A site built from helices offers a binder few free backbone groups, so recognition depends largely on fitting among side chains. On the phage head completion protein (GPL) from Oscillospiraceae, the site mixed small and hydrophobic residues with tyrosines and acidic groups. The problem for a nanobody was to cover the nonpolar surface without burying polar groups that had no partner.

Target sequence: MKLDIQEILERFALIASLPMEEAVGYTALCSDAAGELTRRLRGTVSENNASRLEPAAASLAYYRYAMYQAANAEDFTVGDITVASGRDDKIRLAREVWMEAEREIADLLSDDGFVFRGVRV

Starting nanobody: QVQLQESGGGLVQAGGSLRLSCAASGSTSGIYLMGWYRQAPGKQRELVAAIDTDGITFYANSVKGRFTISRDNAANTVYLQMNSLKPEDTAVYYCNVITLRGLFPSPQYWGQGTQVTVSS

The two are predicted to dock like this:
Amino acid sequence: MKLDIQEILERFALIASLPMEEAVGYTALCSDAAGELTRRLRGTVSENNASRLEPAAASLAYYRYAMYQAANAEDFTVGDITVASGRDDKIRLAREVWMEAEREIADLLSDDGFVFRGVRV
Amino acid sequence: QVQLQESGGGLVQAGGSLRLSCAASGSTSGIYLMGWYRQAPGKQRELVAAIDTDGITFYANSVKGRFTISRDNAANTVYLQMNSLKPEDTAVYYCNVITLRGLFPSPQYWGQGTQVTVSS
Repeated sequence: MKLDIQEILERFALIASLPMEEAVGYTALCSDAAGELTRRLRGTVSENNASRLEPAAASLAYYRYAMYQAANAEDFTVGDITVASGRDDKIRLAREVWMEAEREIADLLSDDGFVFRGVRV
Repeated sequence: QVQLQESGGGLVQAGGSLRLSCAASGSTSGIYLMGWYRQAPGKQRELVAAIDTDGITFYANSVKGRFTISRDNAANTVYLQMNSLKPEDTAVYYCNVITLRGLFPSPQYWGQGTQVTVSS
């Protein structure tokens, strides 16, 4: 099954507020996010259900993009406190949006989230 | 370093066709996205079309259905077939290559540009 990478990239560009001229450089990031969700599917997914995965893939790509930008940002020395605070809020919001998108498609996914959520008792 | 060699520009009447070619040479192993941008006088450079190593394509809305991008991965060459040309397609067309570091864009490379002029 193949997700529509063009659709995912367009959604990613909208979320990231990037013009398509810049957003196309992140096609590999979007493709990787789509591949990750595809590997997590419980089984065969209908074409109608495949369209539910594309917003989630875009949210995952954006979360990784936000983390990448924070790790590679060169802040201004003047007034950068506000920019730095905005960066932390953007990453937290991006993660929350991704987690909600993941929950919205949870019925399509296999559950392998035990890796870092569970403490063995 | 990546070097880009463009060809195929020129003067054409409205409704006509041109085919642009761009060959990449040098350190080509990291090339992921190849494409074409254009810049008309007094305007910002805009994406025309791009294609990745898997053949996934992107087009500006203004050229969809008229332009076709393709690539030869073995030759590291990208092509732009431009059909049904209009005067508003007149611009300098630039070949662009994007390499990756991990999943993220890294150095970009640009050709020197080739003029396309569409007369009415």

All structures and outcomes here were computed, and no affinity was measured. Numbering runs sequentially along each chain and follows no antibody scheme.

In the starting model, the binder's CDR1 lay against target Val24, Thr27 and Ala28, its CDR2 reached toward Ile5 and Gln6, and its CDR3 covered the surface around Tyr26 and Leu29. Binder framework residues Tyr37 and Leu47 hydrogen-bonded to target Glu21.

Round 1 assessed leucine 100 to alanine, and the binder was predicted to underperform the starting design. Binder Leu100 had rested on target Ala28, and shortening it probably removed that hydrophobic cover, although the variant could not be placed reliably. Leucine stayed.

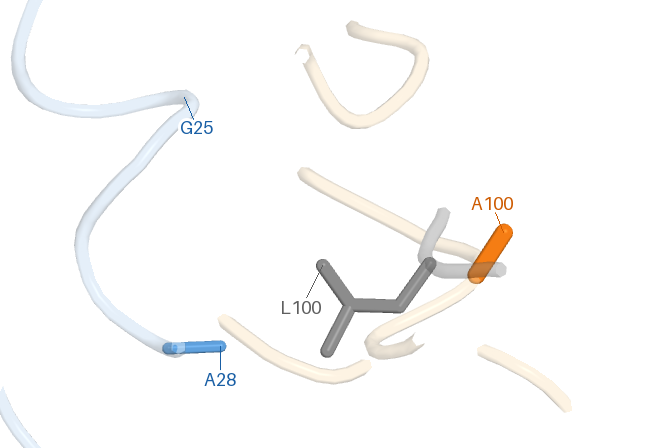
Leucine 100 to alanine, with the old side chain in gray, the new one in orange, and target Gly25 and Ala28 in blue. The close-ups each come from a single predicted structure, whose polar contacts are dashed; a bond that most other predictions lack is treated as absent in the text.

When round 2 introduced leucine 103 to tyrosine, predicted binding weakened sharply. Binder Leu103 had fitted against target Ala28, Leu29 and Asp32. The variant had no trustworthy pose, so crowding by the larger ring was only a possible explanation. It was dropped.

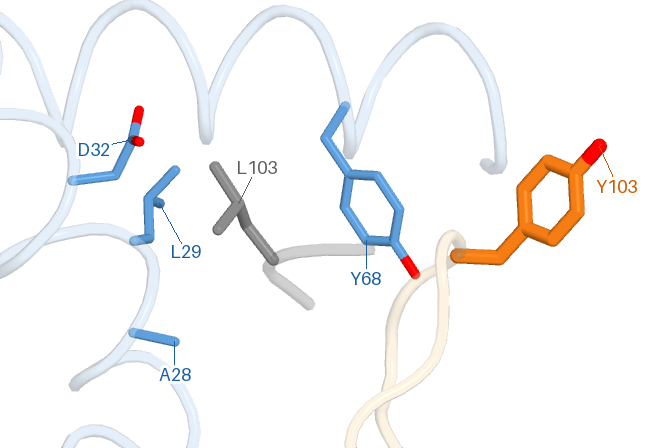
Leucine 103 to tyrosine, laid onto the earlier pose, with target Ala28, Leu29, Asp32 and Tyr68.

In round 3, the model suggested that alanine 50 to serine left affinity higher than before. Binder Ala50 had made no lasting contact, and Ser50 only grazed target Val24. Nearby, binder Leu47 gained contact with that valine, while binder Phe58 traded target Leu9 and Thr27 for Glu10 and Met20. The benefit may have come from this resettling. The variant became the best design so far.

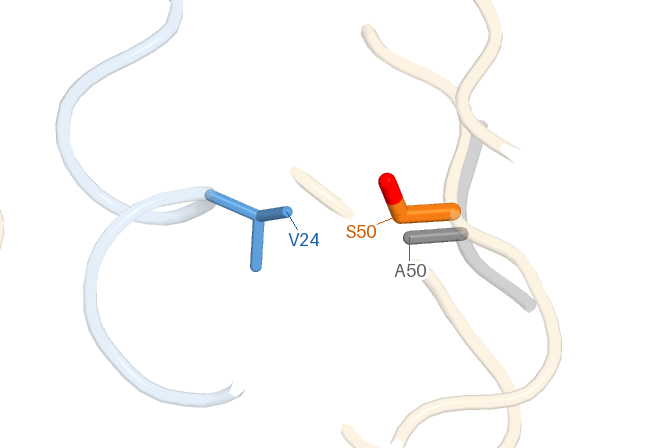
Alanine 50 to serine beside target Val24.

Round 4 assessed phenylalanine 58 to tyrosine together with proline 105 to leucine, and the prediction fell far below the best design so far. Binder Phe58 had touched target Gln6, Glu10, Met20 and Val24, and binder Pro105 had covered target Gly25 and Tyr26. No dependable pose emerged. A buried hydroxyl or a loosened loop could have been responsible, and both replacements were discarded.

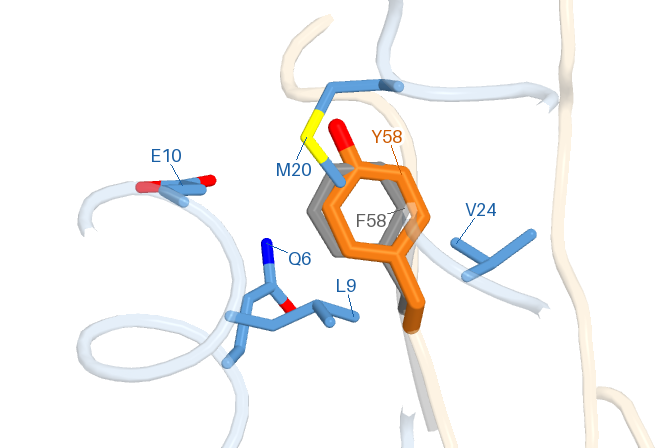
Phenylalanine 58 to tyrosine among target Gln6, Leu9, Glu10, Met20 and Val24.

With leucine 33 to arginine in round 5, binding was expected to weaken greatly. Binder Leu33 had leaned on target Val24, a nonpolar partner that offers nothing to a charge. That mismatch was a plausible cause, though the variant's placement was uncertain. Leucine was retained.

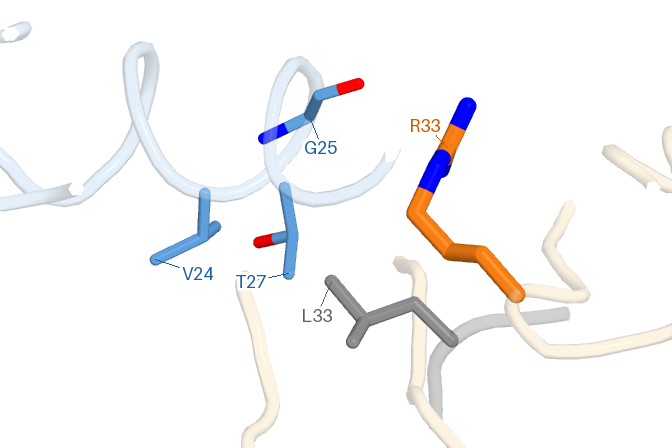
Leucine 33 to arginine near target Val24, Gly25 and Thr27.

In round 6, the model suggested that leucine 33 to methionine plus leucine 103 to threonine lowered affinity. Binder Met33 only brushed target Val24 and Thr27, whereas binder Thr103 kept the leucine's partners, Ala28, Leu29 and Asp32. Binder Leu47 lost target Val24, and binder Phe58 moved back toward its starting contacts. Looser hydrophobic packing at either replaced position might explain the result, and neither change was kept.

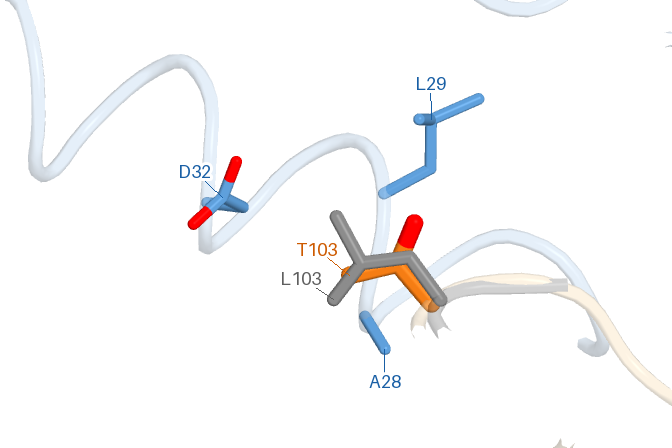
Leucine 103 to threonine against target Ala28, Leu29 and Asp32.

Round 7 assessed leucine 33 to valine, which was predicted to perform far worse than the best design so far. The shorter side chain may have weakened a contact with target Val24 that this version of the binder relied on, but there was no reliable pose to check. It was set aside.

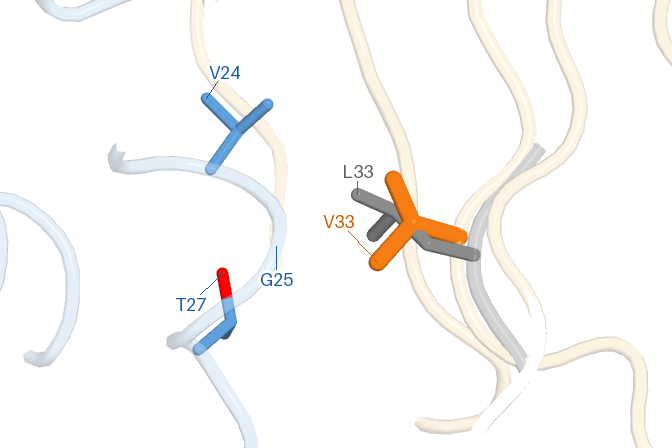
Leucine 33 to valine near target Val24, Gly25 and Thr27.

When round 8 introduced serine 50 to leucine, computed binding weakened. Binder Ser50 had sat at the edge of target Val24, but Leu50 met target Met67 and Ala71 in a different pose. The original arrangement apparently had little room for the added bulk, and serine stayed.

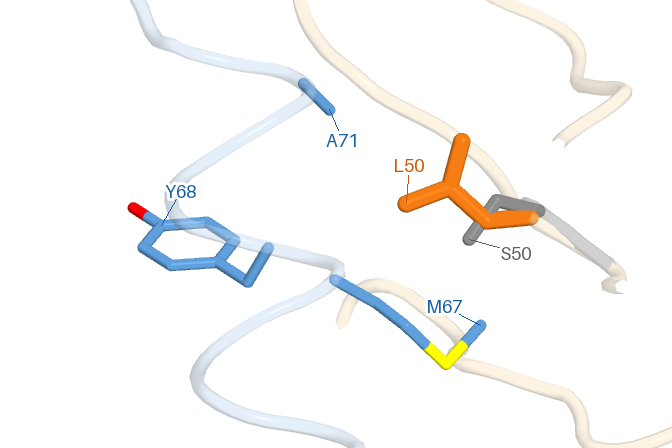
Serine 50 to leucine, with the old binder laid onto the new pose, near target Met67, Tyr68 and Ala71.

In round 9, the model suggested that phenylalanine 58 to isoleucine left affinity much higher. Binder Ile58 kept target Gln6 and Val24, released Glu10 and Met20, and picked up Leu9. The backbone hydrogen bond to target Gln6 passed from binder Thr57 to Tyr59, and binder Leu33 gained target Thr27. A compact, branched side chain probably nested between the helices better than a flat ring. Ile58 was carried forward with Ser50.

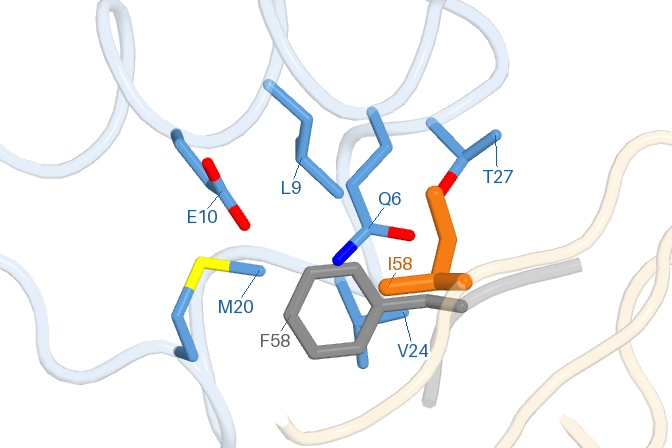
Phenylalanine 58 to isoleucine among target Gln6, Leu9, Glu10, Met20, Val24 and Thr27.

Round 10 assessed isoleucine 58 to leucine with leucine 100 to isoleucine, and the binder was predicted to trail the best design so far by a wide margin. Binder Ile58 had contacted target Gln6, Leu9 and Val24, and binder Leu100 target Ala28. The variant could not be positioned with confidence. Both replacements merely moved a branch point, which suggested that shape mattered at one or both positions. Neither was adopted.

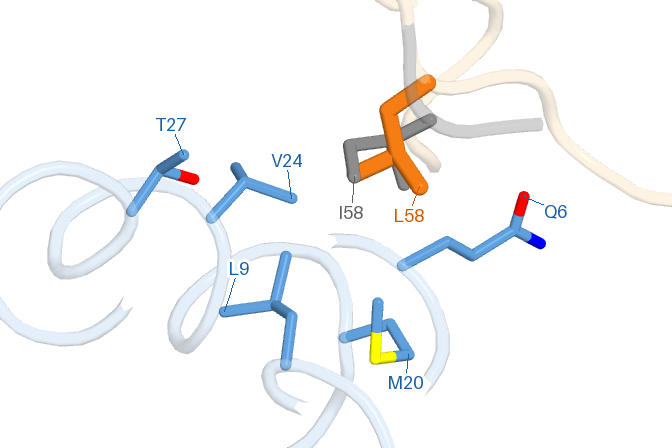
Isoleucine 58 to leucine among target Gln6, Leu9, Met20, Val24 and Thr27.

With tyrosine 32 to asparagine and proline 107 to alanine in round 11, predicted binding improved. Binder Tyr32 had lain against target Ala28 and hydrogen-bonded to its backbone, whereas Asn32 made no persistent contact, nor did either residue at binder position 107. Binder Leu33 also lost target Thr27, and binder Leu100 lost target Ala28. The contacts did not explain the gain, and neither replacement could be credited alone. Both entered the best design so far.

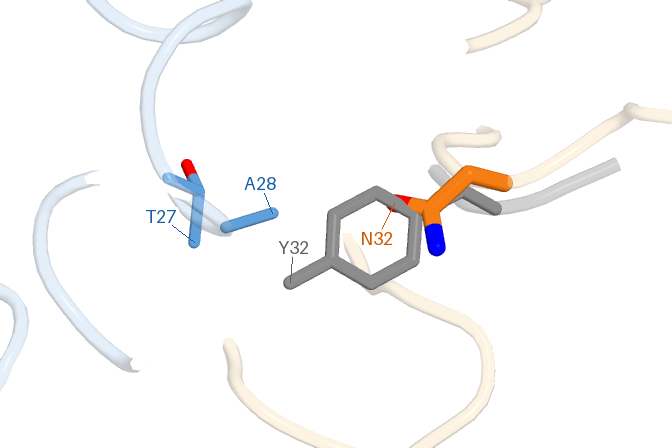
Tyrosine 32 to asparagine beside target Thr27 and Ala28.

In round 12, the model suggested that phenylalanine 104 to tyrosine left affinity about where it was. Either ring lay against target Tyr26, Leu29 and Tyr68, so the hydroxyl seemed to be accommodated without adding anything. Binder Phe104 was retained.

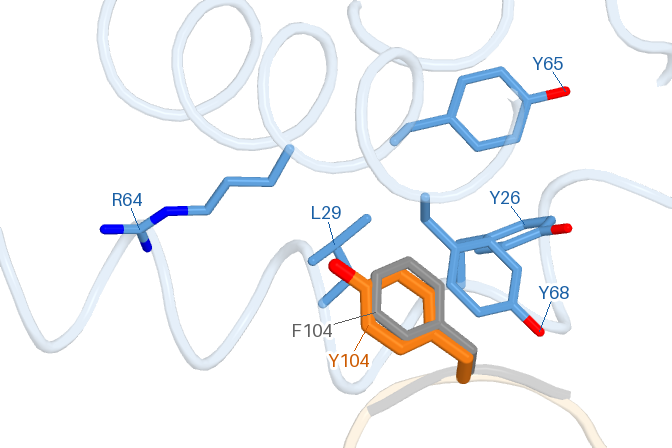
Phenylalanine 104 to tyrosine among target Tyr26, Leu29, Arg64, Tyr65 and Tyr68.

Round 13 assessed tyrosine 59 to leucine, and the binder was predicted to perform like the best design so far. The hydrogen bond to target Gln6 came from the binder's backbone and survived, which probably explained the indifference to the side chain. Tyrosine stayed.

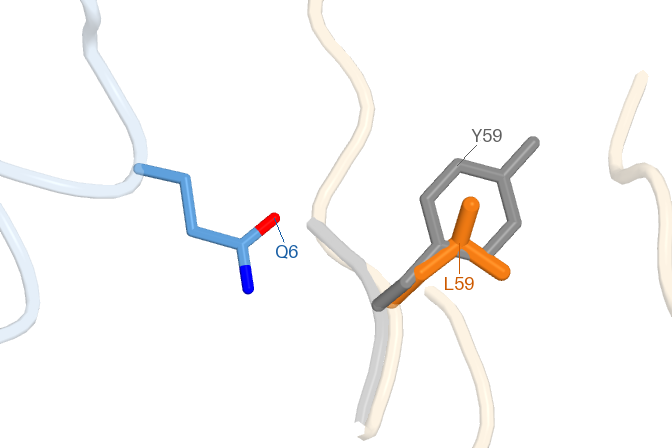
Tyrosine 59 to leucine beside target Gln6.

When round 14 introduced leucine 33 to tryptophan and isoleucine 56 to tyrosine, modelled binding weakened severely. Binder Leu33 had by then settled on target Gly25, whereas Trp33 met Val24 and Thr27. Binder position 56 left target Ile5 for Thr27. The pose shifted, and binder Tyr37 and Leu47 lost their hydrogen bonds to target Glu21. New contacts, including a salt bridge from binder Arg45 to that glutamate, apparently did not compensate. One or both rings may have displaced the binder, and the pair was rejected.

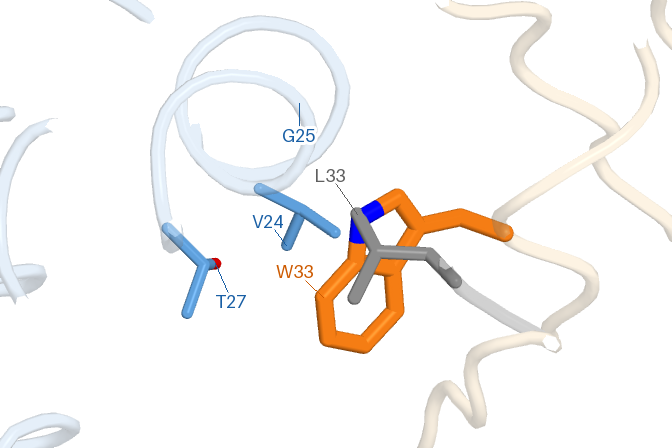
Leucine 33 to tryptophan near target Val24, Gly25 and Thr27.

In round 15, the model suggested that leucine 33 to valine left affinity roughly unchanged. Binder Leu33's contact with target Gly25 gave way to a glancing one with Val24, while binder Leu47 and Ser50 gained packing against target Met20 and Val24, respectively. The same replacement had been very costly in round 7, so the intervening changes may have reduced reliance on this position. Leucine was kept.

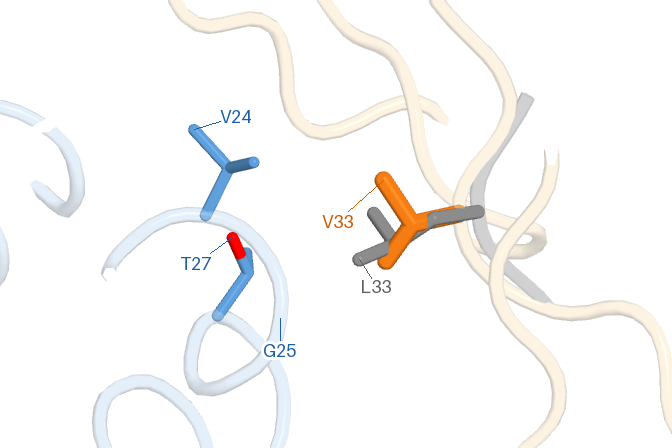
Leucine 33 to valine beside target Val24, Gly25 and Thr27.

Round 16 assessed serine 50 to valine, and the binder was predicted to fall far short of the best design so far. Binder Ser50's light touch on target Val24 was replaced by contact with Met67 in another pose. As with leucine, a larger nonpolar group seemed incompatible with the original fit, and serine remained.

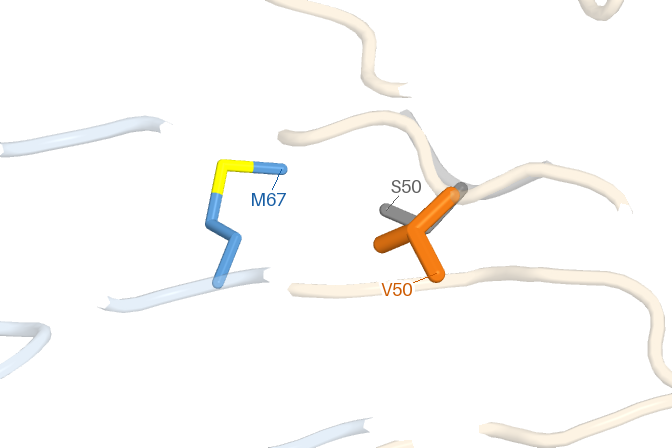
Serine 50 to valine, with the old binder laid onto the new pose, near target Met67.

The best design overall carried tyrosine 32 to asparagine, alanine 50 to serine, phenylalanine 58 to isoleucine and proline 107 to alanine. It was predicted to bind far better than the starting nanobody, with a confidently modelled interface.

Final sequence: QVQLQESGGGLVQAGGSLRLSCAASGSTSGINLMGWYRQAPGKQRELVASIDTDGITIYANSVKGRFTISRDNAANTVYLQMNSLKPEDTAVYYCNVITLRGLFPSAQYWGQGTQVTVSS

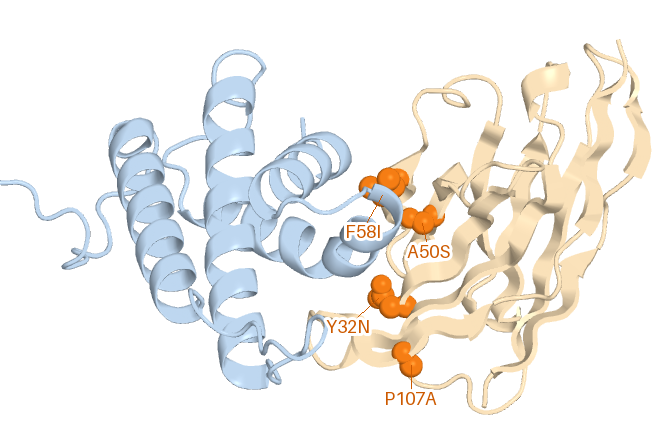
The final complex, with the target in pale blue, the binder in pale orange, and side chains that differ from the start as orange spheres.

Taken together, the predictions favored closely fitted hydrophobic side chains supported by hydrogen bonds involving backbone atoms. In CDR2, that meant Ile58 against target Gln6, Leu9 and Val24, Ile56 against target Ile5, and a small residue at position 50, preferably serine. In CDR3, it meant Leu103 over target Ala28, Leu29 and Asp32, phenylalanine or tyrosine at 104 against target Tyr26, Leu29 and Tyr68, and Pro105 over target Gly25 and Tyr26. Binder Tyr37 and Leu47 held target Glu21, and the backbone of binder position 59 held target Gln6 with either side chain tried. Binder Asn32 and Ala107 were favored as a pair, and leucine remained the safest choice at 33 and 100.

The predictions disfavored valine or leucine at binder position 50, arginine at 33, tyrosine at 103, alanine at 100, and large aromatics placed at 33 and 56 together. Valine at 33 was tolerated only in the later design, so even a conservative replacement had to be judged against the rest of the sequence.